# Side-chain swaps in a nanobody against a DUF6634 family protein

The binder covered a surface made of strands, flanking loops and an N-terminal helix on a DUF6634 family protein from Rhodopseudomonas palustris. All structures and binding outcomes here came from a predictive model, and none was measured.

Target sequence: MDLEARIIAASEECDLIRASGGPDDALLADAPTLDPYEFEQISAFRIFRGIVRGHPQLHDGDQISTTLVIAVDPHLRWARTLTGWYRLRHPK

Starting nanobody: QVQLVESGGGLVQAGGSLRLSCAASRRDLEDYTIAWFRQAPGKEREFVAKIRWIDGSTTYGDSVKGRFTISRDNAEYLVYLQMDSLKPEDTAVYYCAAAPAETISTRPDRYVYWGQGTQVTVSS

This is the structural model for those sequences.
């Protein structure tokens, strides 16, 4: 699947989830946290930068830059990036 | 699983140029950051350069900044390291490595997949 197709698929998934009231607690329970976090613009992409915990492939306490942001909770409790979901804790 | 294969190493005179290539076994490279590390005999692996596939952003080690250029070929799923103005201290085995795209660390222990390496020797 090429990048554009992946972005479209993630956007469509987010649209369906928003229509059903947002991601439920079960979906978010396994999502890593970013704490603290901040928005960032890198080239053509918006991303989050922050300290991660609970990611299956990253080390807890590392500073990271997410992949492009597909959707953000209006109440800033979660975000969806191209590669997965994050729970958002405290902004910087 | 990602398999990485380096190529393009060899012997070159100081001041010369060489281009290394890294071929990946997978096409989903948007999920990865790809880096070059090098290791001289008796020394620890040193970060050389990295590129985040999805957005093309790059970072360079201080010892190579301005002389080396990392780039990608989206169509062929290759990563290149163009090495210009080579010095004898650039002599090392060069490794291609991959980590999740979110990785900004240059520590070798953050990289999950590694190639077998290609020797670069710079003669005076």
């Amino acid at each position: 699947m090429d990048l554009e197709a992946r972005i479209i698929a993630a956007s469509e998934e987010c649209d369906l989830i928003r229509a059903s009231g947002g991601p439920d607690d079960a979906l978010l329970a396994d999502a890593p946290t970013l704490d603290p976090y901040e928005f960032e613009q890198i080239s053509a992409f918006r991303i989050f930068r922050g300290i991660v915990r609970g990611h299956p492939q990253l080390h807890d306490g590392d500073q990271i830059s997410t992949t492009l942001v597909i959707a953000v909770d209006p109440h800033l409790r979660w975000a969806r990036t191209l590669t997965g979901w994050y729970r958002l804790r405290h902004p910087k | 699983q990602v398999q990485l294969v380096e190529s393009g190493g060899g012997l070159v005179q100081a001041g010369g140029s060489l281009r290394l290539s890294c071929a990946a076994s997978r096409r989903d490279l948007e999920d990865y950051t790809i880096a070059w590390f090098r290791q001289a005999p008796g020394k620890e692996r040193e970060f050389v350069a990295k590129i985040r596939w999805i957005d093309g952003s790059t970072t360079y080690g201080d010892s190579v900044k301005g002389r080396f250029t990392i780039s990608r070929d989206n169509a062929e799923y290759l990563v290149y390291l163009q090495m210009d103005s080579l010095k004898p201290e650039d002599t090392a085995v060069y490794y291609c490595a991959a980590a999740p795209a979110e990785t900004i660390s240059t520590r070798p222990d953050r990289y999950v997949y590694w190639g077998q390496g290609t020797q670069v020797t710079v003669s005076s």

Residues are numbered sequentially along each chain, without an antibody numbering scheme. At the start, the binder's CDR1 lay against the target helix at L3 and R6, and CDR2 reached L3, F45, S65 and T66. CDR3 ran alongside the target's D62 to T66 and also met L58, H59 and T83. This design was the first lead.

## 1. A101N and I104G

In CDR3, A101 grazed the target's S65 and T67, while I104 rested on Q63, I64 and S65. Applied to the current lead, A101N with I104G was predicted to strongly disfavor binding.

The model could not place this variant reliably. Glycine removes a hydrophobic side chain and loosens the loop, and asparagine may have crowded the alanine's site, but their effects could not be separated.

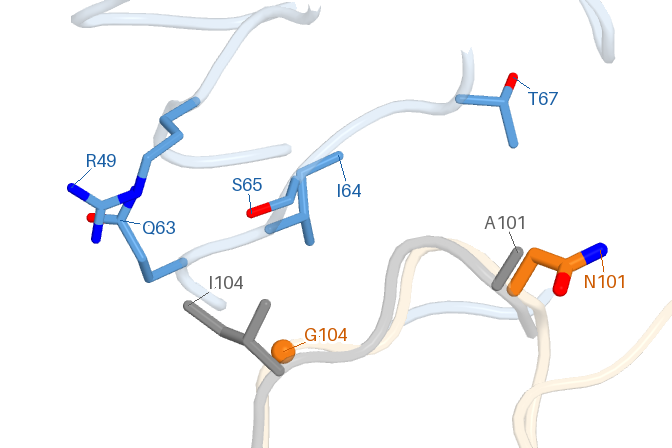
I104G and A101N near the target's Q63, I64, S65 and T67, with old side chains gray, new ones orange and target residues blue. Throughout, dashed lines are the polar contacts of just the one model drawn; the discussion ignores those that don't recur across predictions.

## 2. D55Y

D55 in CDR2 lay against the target's F45. If the binder took on D55Y, its engagement with the target was expected to be enhanced.

The tyrosine spread over the target's I42, F45, I47 and T67 and hydrogen-bonded to the backbone of L68, although the binder's E30 slipped off L3. An aromatic ring probably suited this hydrophobic patch better than a carboxylate. The variant became the current lead.

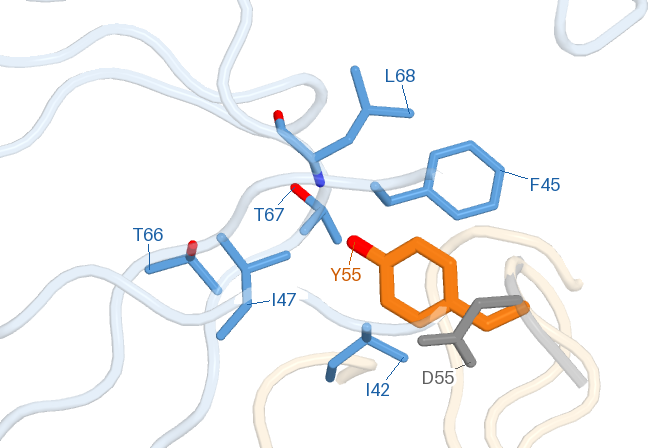
D55Y beside the target's I42, F45, I47, T67 and L68.

## 3. P100Y

In the current lead, P100 of CDR3 sat on the target's Q57 and L58. With P100Y, predicted binding stayed about where it was.

The larger ring met the same two residues and apparently found nothing more to grip. Proline was kept.

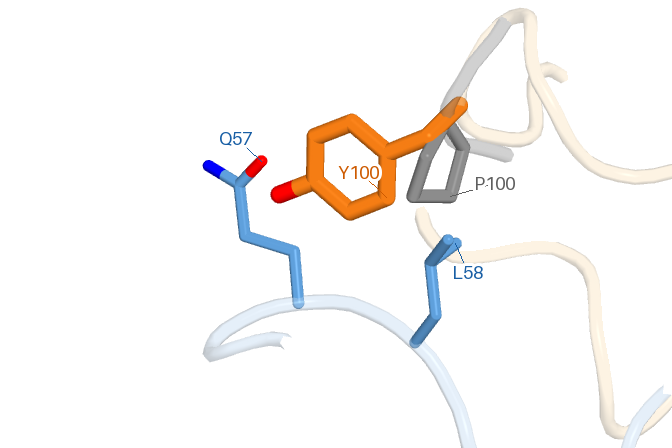
P100Y beside the target's Q57 and L58.

## 4. E102A

E102 in CDR3 lay across the target's L58, I64, S65 and T66, hydrogen-bonded to T83, and paired backbone to backbone with S65. E102A was evaluated and was predicted to bind more weakly than the current lead.

Alanine kept only the backbone bond and the contact with I64. A new salt bridge between the binder's E30 and the target's R6 apparently did not make up for the missing side chain. The swap was dropped.

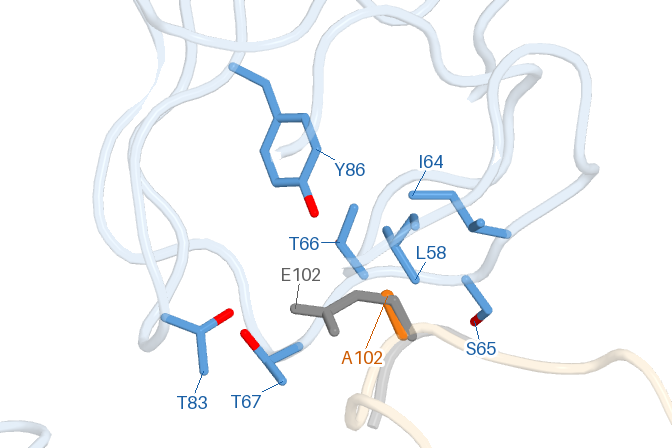
E102A among the target's L58, I64, S65, T66 and T83.

## 5. I104T and R110H

I104 covered the target's Q63 to S65, while R110, also in CDR3, leaned on H59 and D62 and formed a salt bridge with the latter. The I104T and R110H variant's predicted engagement faded sharply.

Threonine touched I64 and hydrogen-bonded to the Q63 backbone, while histidine reached only H59. The binder's E102 also left L58. Loss of the salt bridge was a plausible cause, though reduced packing at position 104 could have contributed. Neither swap was kept.

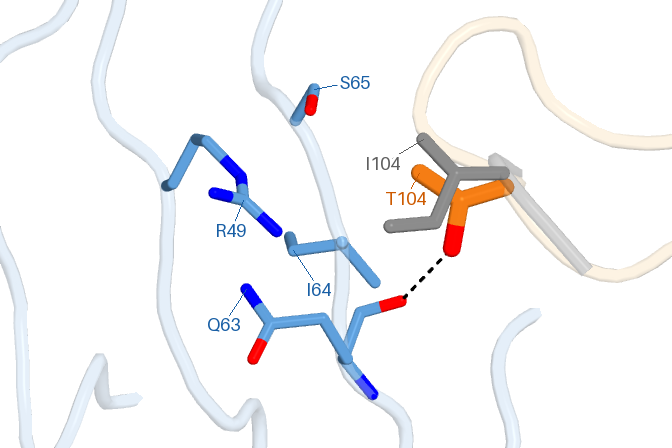
I104T beside the target's Q63, I64 and S65.

## 6. E30D

E30 in CDR1 only brushed the target's M1, D2, L3 and R6. Applied to the current lead, E30D was roughly binding-neutral in the prediction.

Aspartate skimmed L3 and R6. Neither acid engaged the helix firmly, so shortening the side chain probably gave up little. E30 stayed.

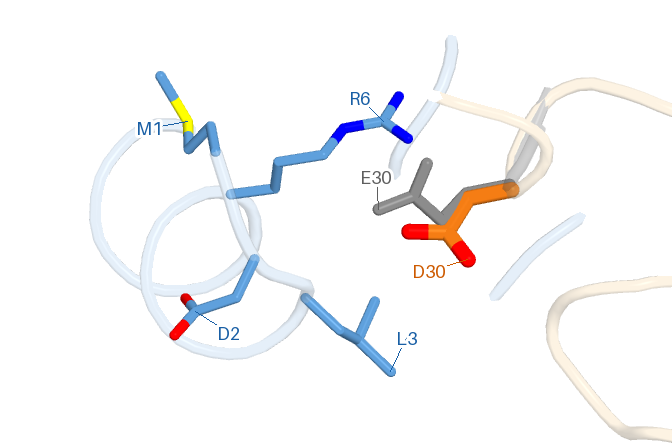
E30D near the target's M1, D2, L3 and R6.

## 7. E102K

E102 bridged the target's L58, I64 to T66, and T83. If the binder took on E102K, its engagement was expected to be severely impaired.

No dependable bound arrangement emerged. Lysine is longer, oppositely charged and unable to accept a hydrogen bond through its side chain, any of which might have mattered. Glutamate was retained.

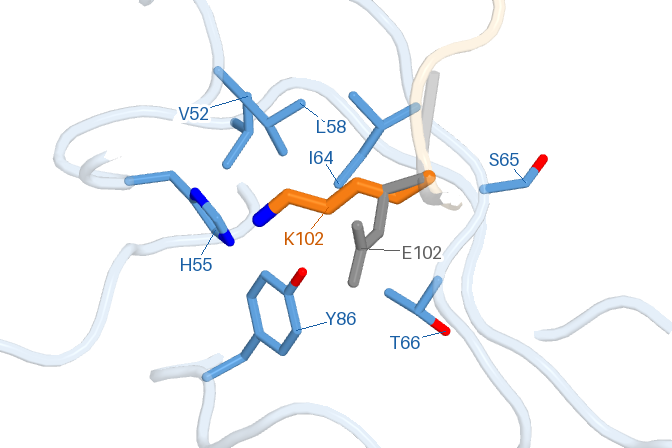
E102K, with the variant laid onto the earlier design's pose, near the target's L58, I64, S65, T66 and Y86.

## 8. R110S

R110 lay against the target's H59 and paired its charge with D62. Under R110S, predicted binding went down steeply.

The model did not settle on a trustworthy complex. This lone swap showed that the prediction depended on the arginine, probably for both its reach and its charge. The current lead stood.

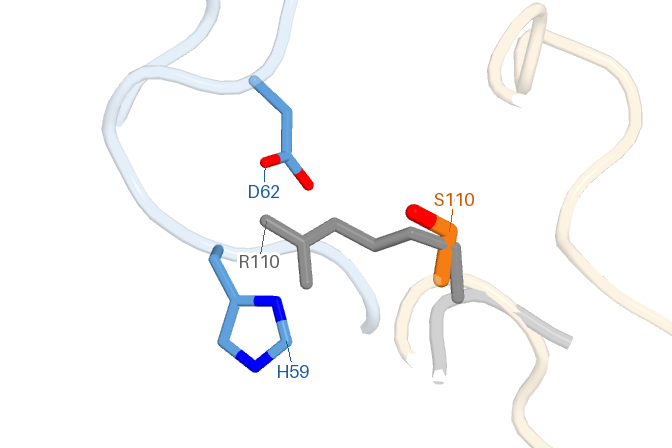
R110S near the target's H59 and D62.

## 9. I54S

I54 in CDR2 rested on the target's L3. I54S was evaluated, and its computed binding was weaker than the current lead's.

Serine made no lasting contact, and the binder's R52 lost its packing against S65, though E30 regained L3. A small polar group was probably a poor partner for the target's leucine. Isoleucine stayed.

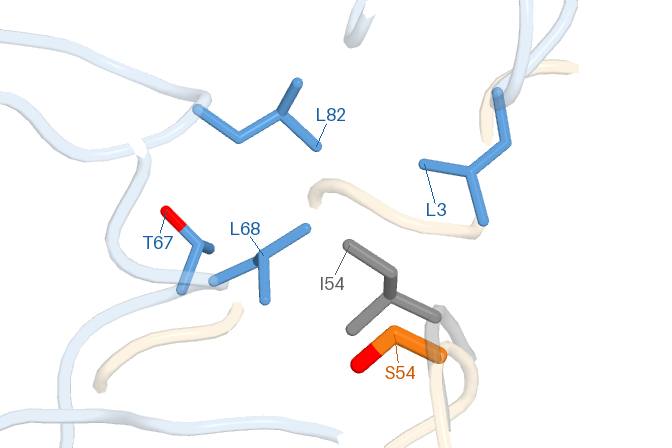
I54S near the target's L3, T67, L68 and L82.

## 10. E30Y and Y113W

E30 skirted the start of the target helix, and Y113 in CDR3 had no persistent target contact. The E30Y and Y113W variant's predicted engagement intensified.

Y30 settled on the target's L3, while W113 only grazed Q57. CDR2 gained contacts too: R52 hydrogen-bonded to S65, I54 met T67, and Y55 bonded to the T66 backbone. The contacts pointed toward Y30, but neither swap was tested alone. Both entered the current lead.

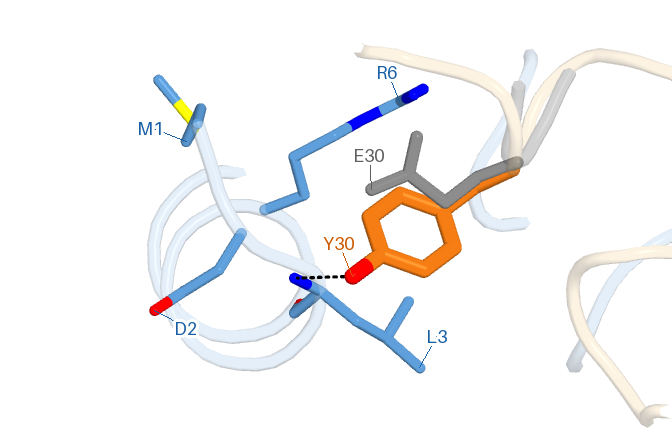
E30Y beside the target's M1, D2, L3 and R6.

## 11. E102V

E102 still combined packing along the target strand with a hydrogen bond to T83. Applied to the current lead, E102V was predicted to disfavor binding.

Valine kept the contacts with L58 and I64 to T66, including the backbone bond, but lost T83. Alanine had lost that bond too, suggesting that glutamate's polar tip mattered beyond packing. The swap was discarded.

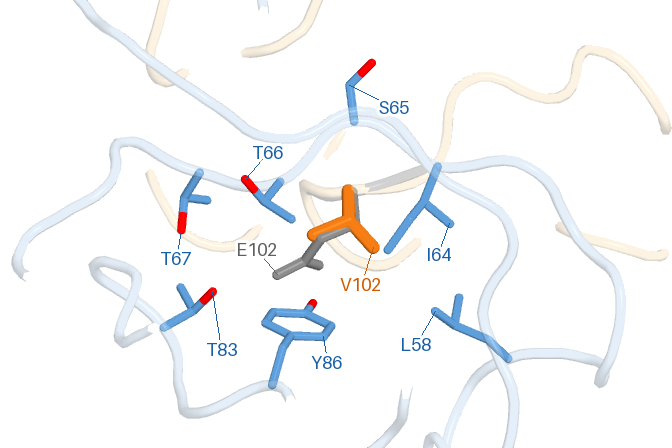
E102V among the target's L58, I64, S65, T66 and T83.

## 12. D31L

D31 in CDR1 formed a salt bridge with the target's R6. If the binder took on D31L, its engagement was expected to be enhanced.

Leucine lay against R6, and the neighboring Y30 gained contacts with the target's R6 and L82 and a hydrogen bond to the M1 backbone. The binder's P100 lost Q57. An exposed salt bridge can be worth little in water, and the closer seating of CDR1 probably outweighed it. The variant became the current lead.

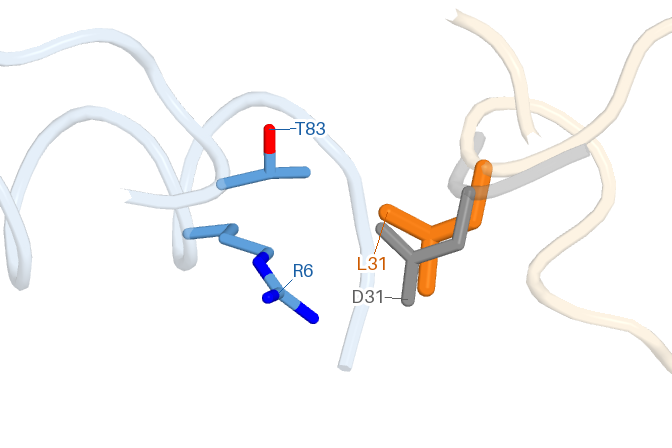
D31L near the target's R6 and T83.

## 13. Y30L and Y55T

Y30 touched the target's D2, L3, R6 and L82 and bonded to the M1 backbone. Y55 covered I42, F45 and I47 and bonded to the backbones of T66 and L68. With Y30L and Y55T together, predicted binding dropped a long way.

L30 kept D2, L3 and R6, while T55 met only I42. Both sites lost packing and backbone hydrogen bonds, so either could have driven the decline. Both tyrosines were retained.

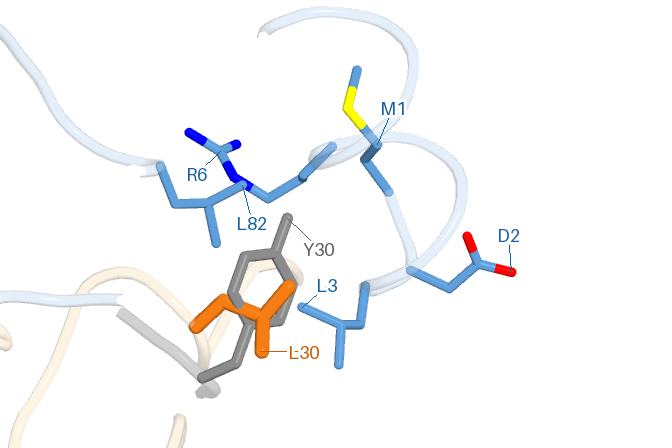
Y30L beside the target's M1, D2, L3, R6 and L82.

## 14. Y55V

Y55 spanned the target's hydrophobic patch and the T66 and L68 backbones. Y55V was evaluated and was modelled as binding more weakly than the current lead.

Valine reached I42 and F45 but lost I47 and both hydrogen bonds. Hydrophobicity alone seemed insufficient without tyrosine's length and hydroxyl. The swap was dropped.

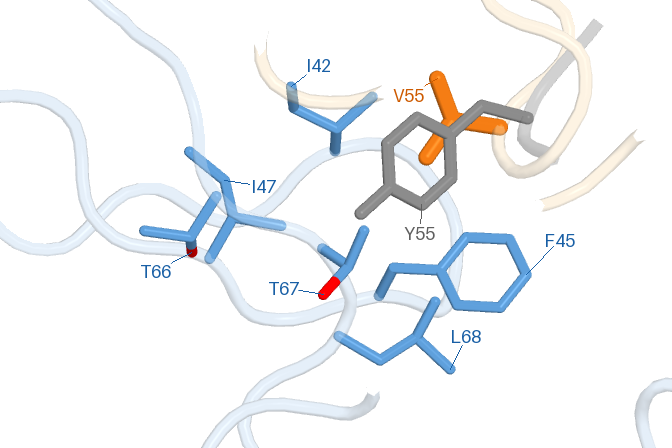
Y55V beside the target's I42, F45, I47, T66 and L68.

## 15. R52T and Y55F

R52 in CDR2 hydrogen-bonded to the backbone and side chain of the target's S65, while Y55 bonded to T66 and L68 beside the hydrophobic patch. The R52T and Y55F variant's predicted engagement faded.

T52 had no stable target contact. F55 covered I42, F45, I47 and T67 but lacked a hydroxyl for the backbone bonds. Lost hydrogen bonding was the likely cause, with each site's share unresolved. Neither swap was kept.

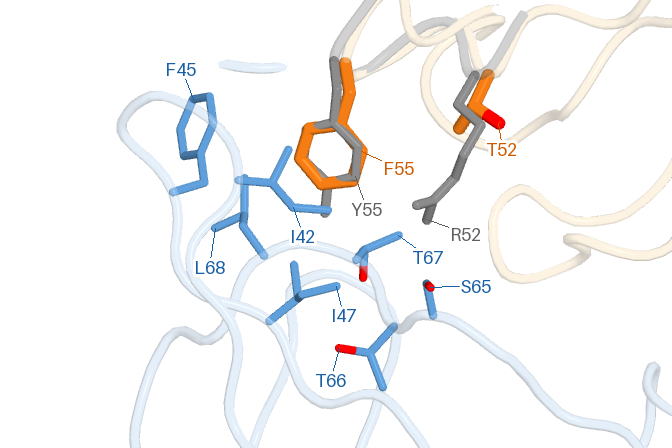
R52T and Y55F near the target's I42, F45, I47, S65, T66 and L68.

## 16. L31K

L31 rested against the target's R6. Applied to the current lead, L31K was predicted to disfavor binding heavily.

Lysine left R6 and only brushed T83. The binder's Y30 gained a hydrogen bond to R6 but lost M1 and D2. Repulsion between the lysine and the target's arginine may have unseated CDR1. Leucine stayed.

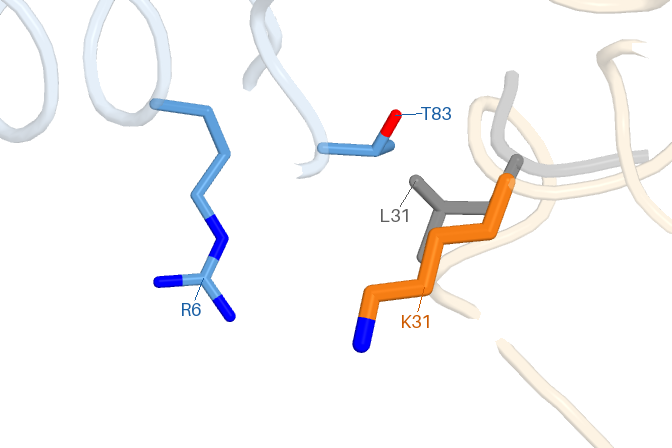
L31K near the target's R6 and T83.

## 17. Y55G and R110L

Y55 lay on the target's I42, F45 and I47, and R110 engaged H59 and D62. If the binder took on Y55G and R110L, its engagement was expected to be greatly impaired.

G55 held no consistent contact, and L110 touched H59 without reaching D62. Earlier single swaps at each position had lowered predicted binding, so both losses probably contributed. The current lead was unchanged.

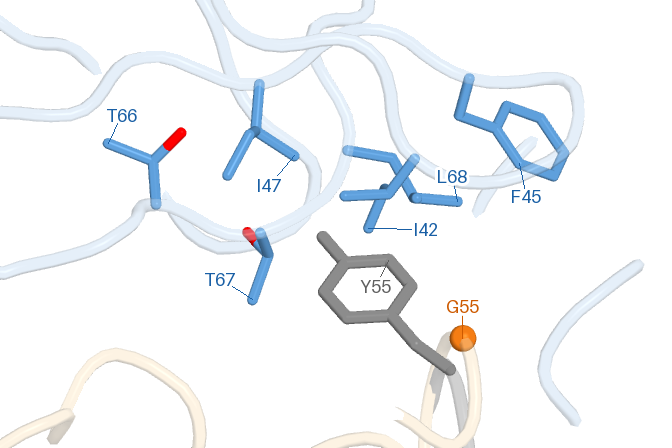
Y55G near the target's I42, F45, I47, T66 and L68.

## What the predictions favored

The best design was variant 12, carrying E30Y, D31L, D55Y and Y113W. Its predicted binding was far better than the starting nanobody's, and its interface was modelled with confidence.

Final sequence: QVQLVESGGGLVQAGGSLRLSCAASRRDLYLYTIAWFRQAPGKEREFVAKIRWIYGSTTYGDSVKGRFTISRDNAEYLVYLQMDSLKPEDTAVYYCAAAPAETISTRPDRYVWWGQGTQVTVSS

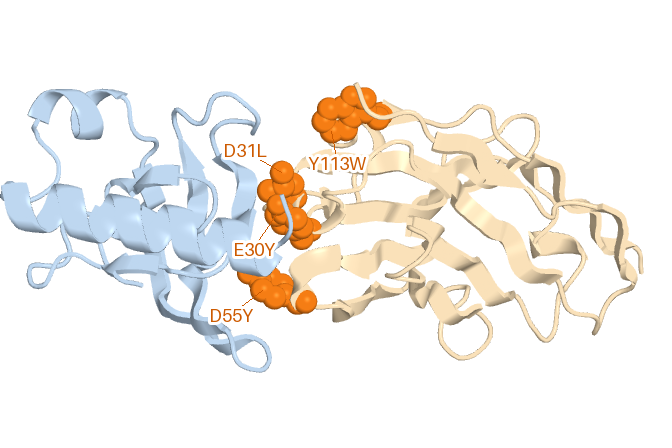
The final complex, with the target pale blue, the binder pale orange and side chains that differ from the start as orange spheres.

In CDR1, the predictions favored leucine at position 31 against the target's R6, ahead of aspartate and far ahead of lysine. The binder's Y30 covered the adjoining helix, though its benefit was never separated from that of W113.

In CDR2, they favored tyrosine at 55, with a ring for the target's I42, F45 and I47 and a hydroxyl for the nearby backbone. Hydrophobic isoleucine at 54 suited the target's L3 better than serine did.

In CDR3, they favored glutamate at 102, reaching the target's T83, and arginine at 110, paired with D62. The binder's R52 and I104 also engaged the strand around the target's S65, but were only changed alongside other residues. Extra bulk at 100 brought no predicted gain.

The changes to avoid, by these predictions, were lysine at binder positions 31 or 102 and smaller side chains at 54, 55, 102 or 110.